How does a small helical protein cover a surface where greasy and aromatic side chains sit among charged ones? This site on the ribosome-associated translation inhibitor RaiA, from a Dependentiae bacterium, poses that problem: burying carbon is favorable, but polar groups stripped of water need new partners.

Target sequence: MQKRIVYKGMESTPVLEEFANKHLEKVEKLLDPQRTPIVIDLVLENAAVHSHHKVTLSLKTPEYNLIASHEGPEMYQEIDRVTDKMVREIRRAKERLDSIHKGKNDN

Starting minibinder, 92 residues: MRERIFRALERGDISDREIIDFLEELLRRGVDDEFVALRLLDAVYRAAKRSPGGDALAEAIKRLMYSFIAGRIDPRQVFRRLRELLERARAQ

In silico complex, binder last:
């Protein structure tokens, strides 16, 4: 598993790094660890002109090629929102795979 | 107003008394917002690291942050414990 947190226009702090890692664990728990390669990139970006943060989470596995982003004034809230969005996207993709399995004979 | 206090914290343009007053207001209003707590932990940690002799306070805040992120305490406990840490540091 390859997991990376990238900070753009900002520096890390222990609070930010621990919170981000805890949220990445939520995504990891939904994945089959034997379905490699697994690449997770979290990009935390601060626009220098405004208190404006963009969070982008990318997930690439043999099963998934997903990206979620969110932006707003509170970095921690944006991390939480982007993680929830990715979790929903993974669950939606799993449901689509389950429907294909259950509906193979319908096609 | 909340944003003004966080910016003042980040710049070091706020007194410990003002931070304590803000924490007391959050507690009085019953604020139970995890993101407010995280931002406060981060901002007060940074302020402590910039202060002469503030390393002990910064370490205490870091321990509080780990307890919060692990889910062992809630946002109101964060506000209470930050207030206590700041009051103790002022007394010294």
């Amino acid at each position: 598993m390859q997991k990376r947190i990238v900070y753009k226009g900002m520096e890390s702090t222990p609070v930010l790094e621990e919170f981000a890692n805890k949220h990445l664990e939520k995504v990891e728990k939904l994945l089959d660890p034997q379905r490699t390669p697994i690449v997770i990139d979290l990009v935390l970006e601060n626009a220098a002109v405004h208190s404006h943060h963009k969070v982008t989470l990318s997930l690439k596995t043999p099963e998934y090629n997903l990206i979620a982003s969110h932006e707003g004034p509170e970095m921690y809230q944006e991390i939480d929102r982007v993680t929830d969005k990715m979790v929903r996207e993974i669950r939606r993709a799993k449901e689509r795979l389950d429907s294909i399995h259950k509906g193979k004979n319908d096609n | 107003m909340r944003e003004r206090i966080f910016r003042a914290l980040e710049r070091g343009d706020i007194s410990d008394r003002e931070i304590i007053d803000f924490l007391e207001e959050l507690l009085r209003r019953g604020v139970d917002d995890e993101f407010v707590a995280l931002r406060l932990l981060d901002a007060v940690y940074r302020a402590a690291k910039r202060s002469p002799g503030g390393d002990a306070l910064a370490e205490a805040i870091k321990r509080l942050m780990y307890s919060f992120i692990a889910g062992r305490i809630d946002p109101r406990q964060v506000f209470r414990r930050l207030r206590e840490l700041l009051e103790r540091a002022r007394a010294q």

All structures here are predicted, and every change in binding is a computational model's judgment of them, not a measurement. Each mutant is made from the baseline, the best binder so far, and compared with it.

The first mutation, p.Arg46Asn, replaces an arginine in binder helix 3 that rests against target Thr13. The mutant is a poorer predicted binder and is set aside. The model cannot place it reliably on the target; asparagine may be too short to cover the threonine.

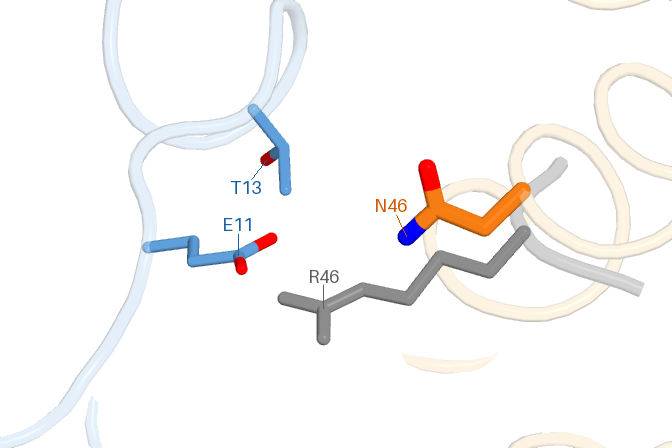
Binder p.Arg46Asn near target Glu11 and Thr13, with the old side chain gray, the new one orange and target residues blue. Here and below, any dashes link polar atoms that lie close in one sampled model; only those that persist from model to model count as bonds in the text.

In helix 1, p.Glu3Ser shortens a glutamate that only grazes target Ser51. The prediction is about level, and the baseline stays. Serine finds no lasting partner, and binder Arg7 loses its hydrogen bond to Ser51, which suggests that this bond matters little.

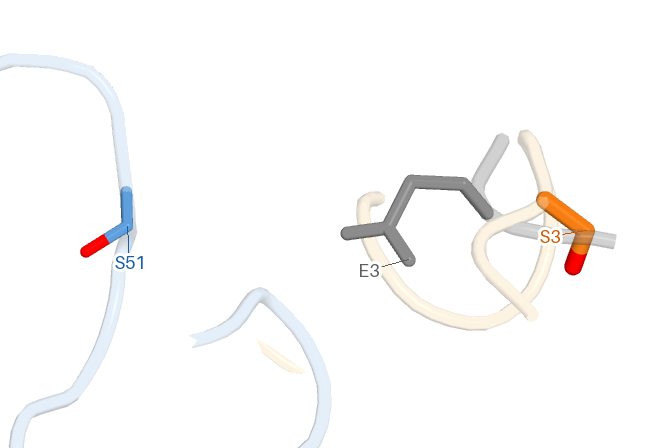
Binder p.Glu3Ser with target Ser51.

The next mutant combines p.Phe35Met and p.Leu38Asp in helix 3 with p.Met65Glu in helix 4. Phe35 lies against target Tyr76, Gln77 and Asp80, Leu38 against target Phe19 and Tyr76, and Met65 against target Pro14, Val15 and Glu18. The combination comes out behind in the prediction and is dropped. No dependable pose emerges. Putting carboxylates against largely nonpolar surface is a plausible cost, though no single mutation can be blamed.

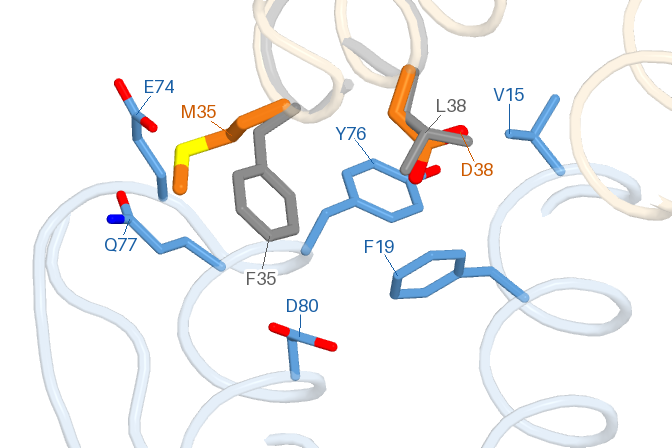
Binder p.Phe35Met and p.Leu38Asp, laid onto the baseline pose, with target Val15, Phe19, Glu74, Tyr76, Gln77 and Asp80.

With p.Arg2Phe, a ring replaces a helix 1 arginine that has no persistent target contact. Predicted binding is essentially unchanged, and Arg2 stays. The phenylalanine also lacks a stable partner, so this position probably lies outside the working interface.

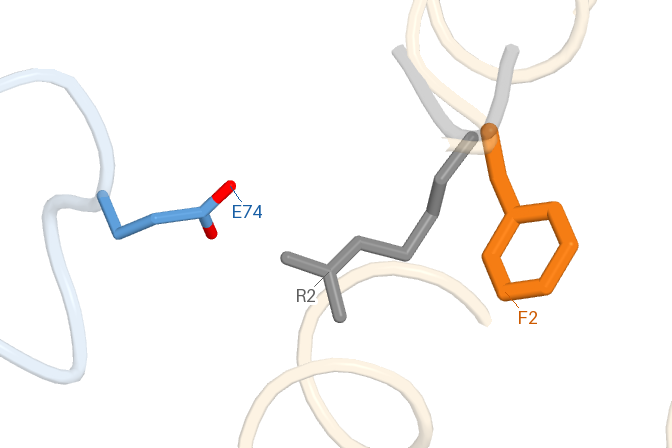
Binder p.Arg2Phe with target Glu74.

In helix 4, p.Lys62Phe changes a lysine that leans on target Pro14. By the model, this mutant is less likely to bind, so it is not kept. Its placement is uncertain; a rigid ring may fit poorly where a flexible chain can bend around the proline.

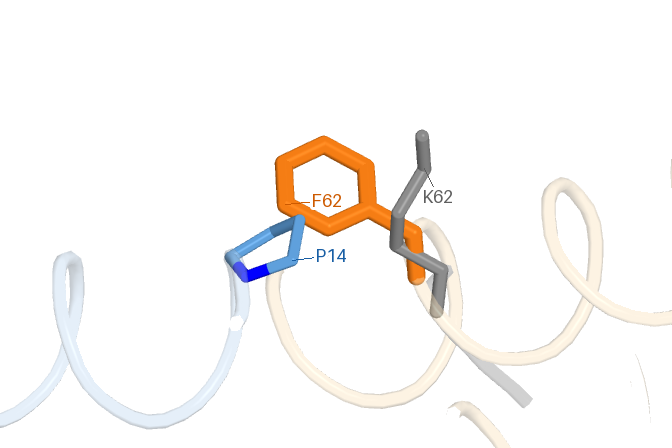
Binder p.Lys62Phe with target Pro14.

Next, p.Leu38Met, p.Asp42Thr and p.Met65Arg arrive together. Leu38 touches target Phe19 and Tyr76, and Met65 touches target Pro14, Val15 and Glu18. Asp42, in helix 3, hydrogen-bonds to target Thr13 and Tyr76 and also contacts Val15. The result is a poorer predicted binder, and the baseline holds. There is no trustworthy pose to inspect. Threonine may miss the aspartate's hydrogen bonds, or the other mutations may disturb nonpolar packing.

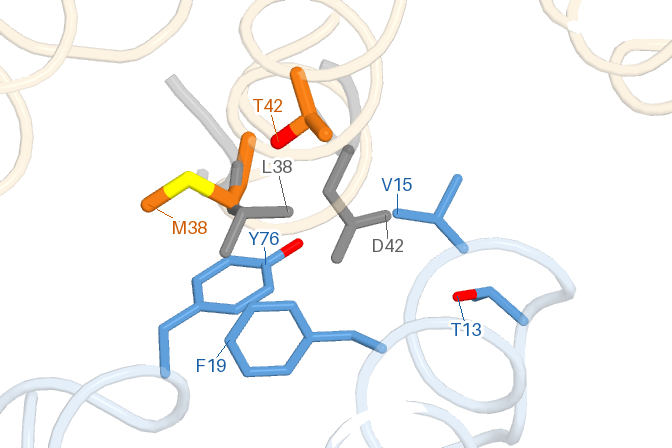
Binder p.Leu38Met and p.Asp42Thr with target Thr13, Val15, Phe19 and Tyr76.

The mutation p.Tyr45Trp enlarges a helix 3 ring that sits on target Pro14. It comes out ahead in the prediction and becomes the baseline. Trp45 keeps the proline contact, while binder Arg7 loses its hydrogen bond to target Ser51. Proline rings stack well on aromatic faces, and the broader indole probably covers this one more fully.

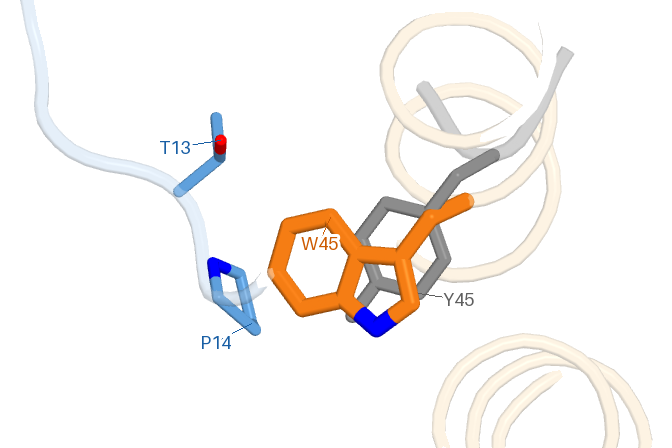
Binder p.Tyr45Trp with target Thr13 and Pro14.

One helical turn away, p.Leu41Met replaces a leucine that just brushes target Val15. The model finds the mutant less likely to bind, and Leu41 stays. Methionine touches Val15 just as lightly, and the backbone hydrogen bond between binder Ile69 and target Lys22 disappears, perhaps through a shift in the binder's own packing.

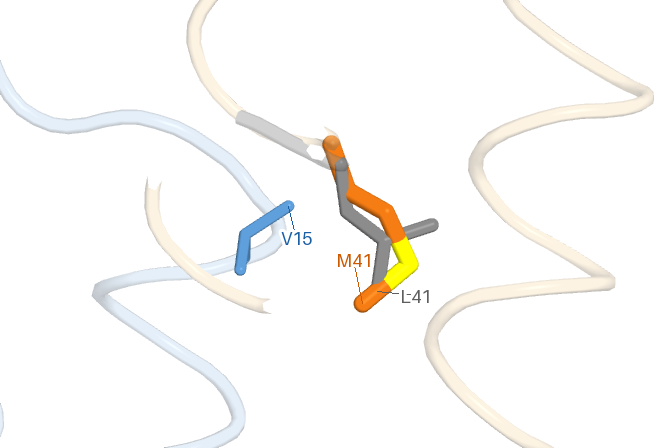
Binder p.Leu41Met with target Val15.

Another mutant carries p.Phe35Tyr, p.Asp42Trp and p.Gly71His. In the baseline, Phe35 contacts target Tyr76 and Gln77, Asp42 hydrogen-bonds to target Thr13 and Tyr76 beside Val15, and the loop residue Gly71 has no regular partner. The mutant falls far behind in the prediction and is discarded. It has no reliable pose. A bulky indole in place of the small carboxylate is a likely culprit, but the mutations are not separated here.

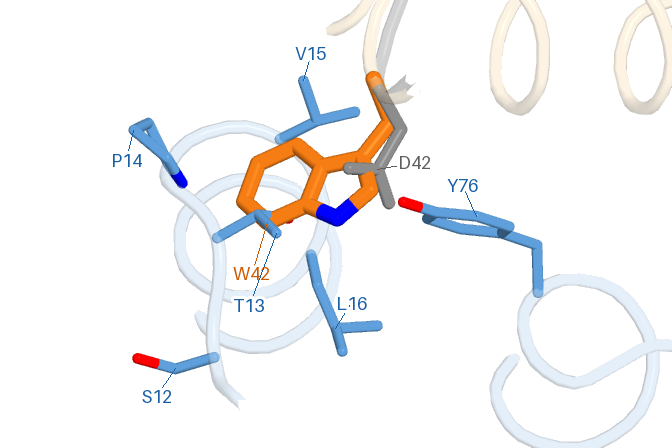
Binder p.Asp42Trp, laid onto the baseline pose, with target Ser12, Thr13, Pro14, Val15, Leu16 and Tyr76.

In helix 4, p.Ile69Trp replaces a residue that nestles against target Glu18, Phe19 and Lys22, with a backbone hydrogen bond to that lysine. This is a poorer predicted binder, so isoleucine remains. The model settles on no clear arrangement, possibly because tryptophan is too large for the space.

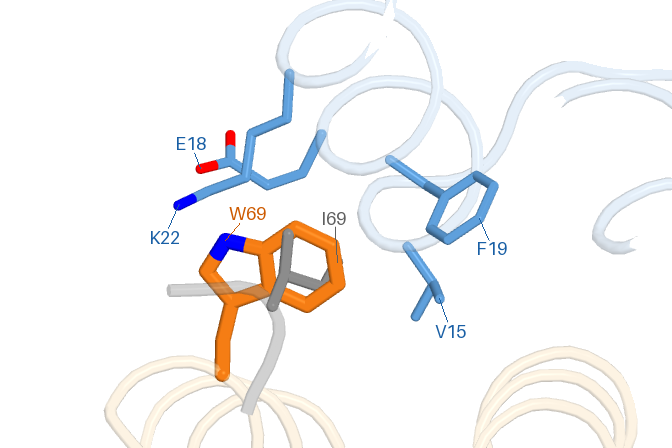
Binder p.Ile69Trp with target Val15, Glu18, Phe19 and Lys22.

On its own, p.Asp42Gln changes the aspartate that bonds to target Thr13 and Tyr76 and touches Val15. The mutant is far less likely to bind, by the model, and Asp42 is retained. No convincing complex is predicted. Glutamine can hydrogen-bond but is longer and neutral, so the target's hydroxyls seem to favor a short carboxylate. That reading also fits the mutants carrying threonine or tryptophan here.

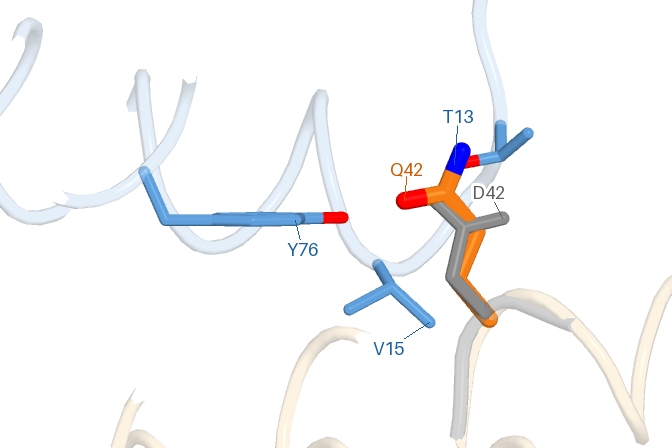
Binder p.Asp42Gln, laid onto the baseline pose, with target Thr13, Val15 and Tyr76.

With p.Leu38Phe, a ring replaces the leucine facing target Phe19 and Tyr76. A better predicted binder results, and it takes over as the baseline. Phe38 keeps both partners. Binder Phe35 now reaches target Phe19 as binder Ile69 lets go of it, and binder Arg39 gains contact with target Glu74. The benefit may come from this wider repacking as much as from the ring itself.

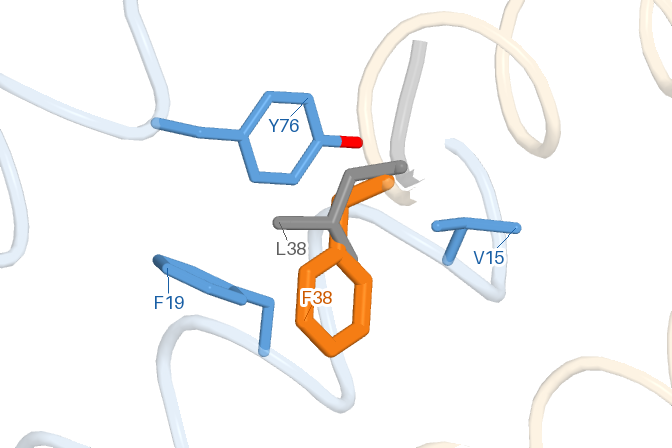
Binder p.Leu38Phe with target Val15, Phe19 and Tyr76.

The next mutant joins p.Phe38Tyr, p.Lys62Leu and p.Arg76Gln. Phe38 meets target Phe19 and Tyr76, Lys62 meets target Pro14, and binder Arg76, in helix 5, has no sustained target contact. Together they come out ahead in the prediction, and all are carried forward. Tyr38 and Leu62 keep their predecessors' partners, and Gln76 gains none, so the contacts do not explain the gain. Leucine might suit the proline without phenylalanine's bulk, but its effect is not isolated.

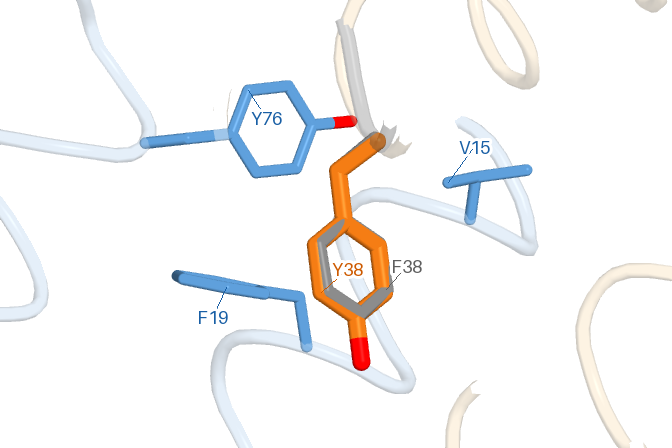
Binder p.Phe38Tyr with target Val15, Phe19 and Tyr76.

Then p.Tyr38Ile swaps the ring lying on target Phe19 and Tyr76 for a branched aliphatic chain. By the model, the mutant is more likely to bind, and it becomes the baseline. Ile38 holds both aromatic partners and adds target Val15, on which binder Leu41 loosens its hold. Binder Ile69 regains target Phe19 but loses its backbone hydrogen bond to Lys22. Since phenylalanine beats leucine and isoleucine beats tyrosine, shape probably matters more here than size or aromaticity.

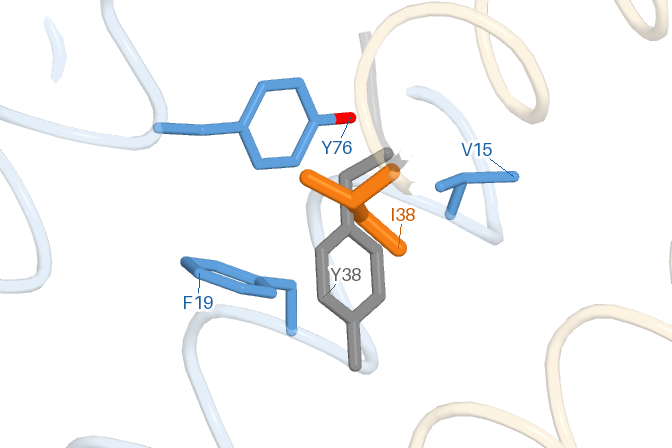
Binder p.Tyr38Ile with target Val15, Phe19 and Tyr76.

On this baseline, p.Leu41Met again replaces a leucine at the very edge of target Val15. It comes out behind in the prediction and is not adopted. Methionine makes the same marginal contact, which leaves the loss unexplained; leucine may simply support the binder's fold better.

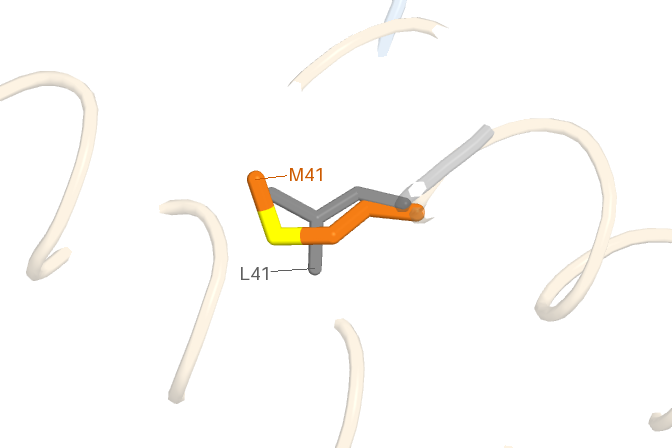
Binder p.Leu41Met, with no target residue near enough to be drawn.

In helix 3, p.Arg39Asp reverses the charge of an arginine that lies along target Glu74 and Tyr76 and forms a salt bridge with the glutamate. The mutant is a far poorer predicted binder, and Arg39 stays. Asp39 still touches Tyr76 but puts a negative charge close to Glu74, probably turning attraction into repulsion.

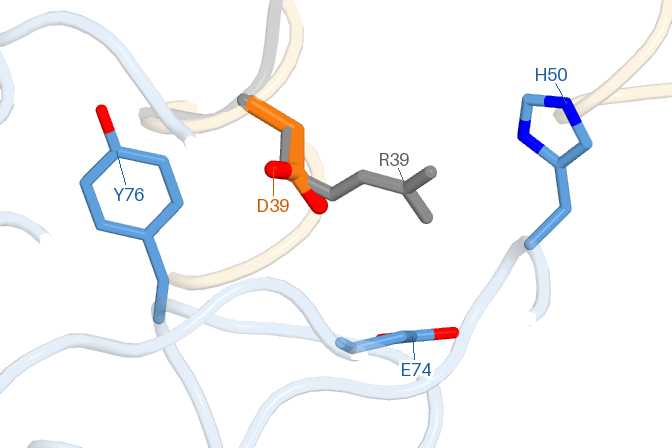
Binder p.Arg39Asp with target His50, Glu74 and Tyr76.

The best design overall carries p.Leu38Ile, p.Tyr45Trp, p.Lys62Leu and p.Arg76Gln relative to the start. It is a far better predicted binder than the starting design, and its interface is modelled with confidence.

Final sequence: MRERIFRALERGDISDREIIDFLEELLRRGVDDEFVAIRLLDAVWRAAKRSPGGDALAEAILRLMYSFIAGRIDPQQVFRRLRELLERARAQ

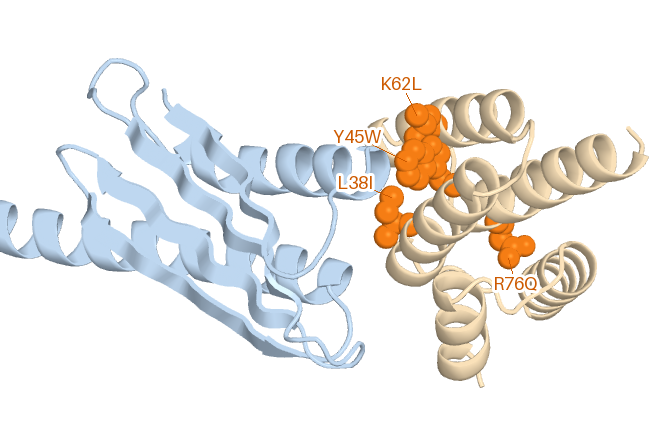
The final complex, with the target pale blue, the binder pale orange and side chains that differ from the start as orange spheres.

For this target, the predictions favor an interface carried by binder helices 3 and 4. Its polar anchors are a short carboxylate at position 42, bonding to target Thr13 and Tyr76, and a positive side chain at 39, paired with target Glu74. Beside them, the model prefers a well-fitted hydrophobe at 38, with isoleucine reaching target Val15, Phe19 and Tyr76, and a broad aromatic face at 45 over target Pro14, which binder Leu62 also contacts. Binder Phe35, Arg46, Met65, Tyr66 and Ile69 complete the surface, although of these only Arg46 and Ile69 are tested singly.

The predictions argue most strongly against replacing binder Asp42 or placing an acid at 39. They also disfavor large rings at 62 and 69, asparagine at 46, methionine at 41 and, on the evidence of combined mutants only, charges at 38 and 65. The mutations tried near the start of helix 1 make little predicted difference.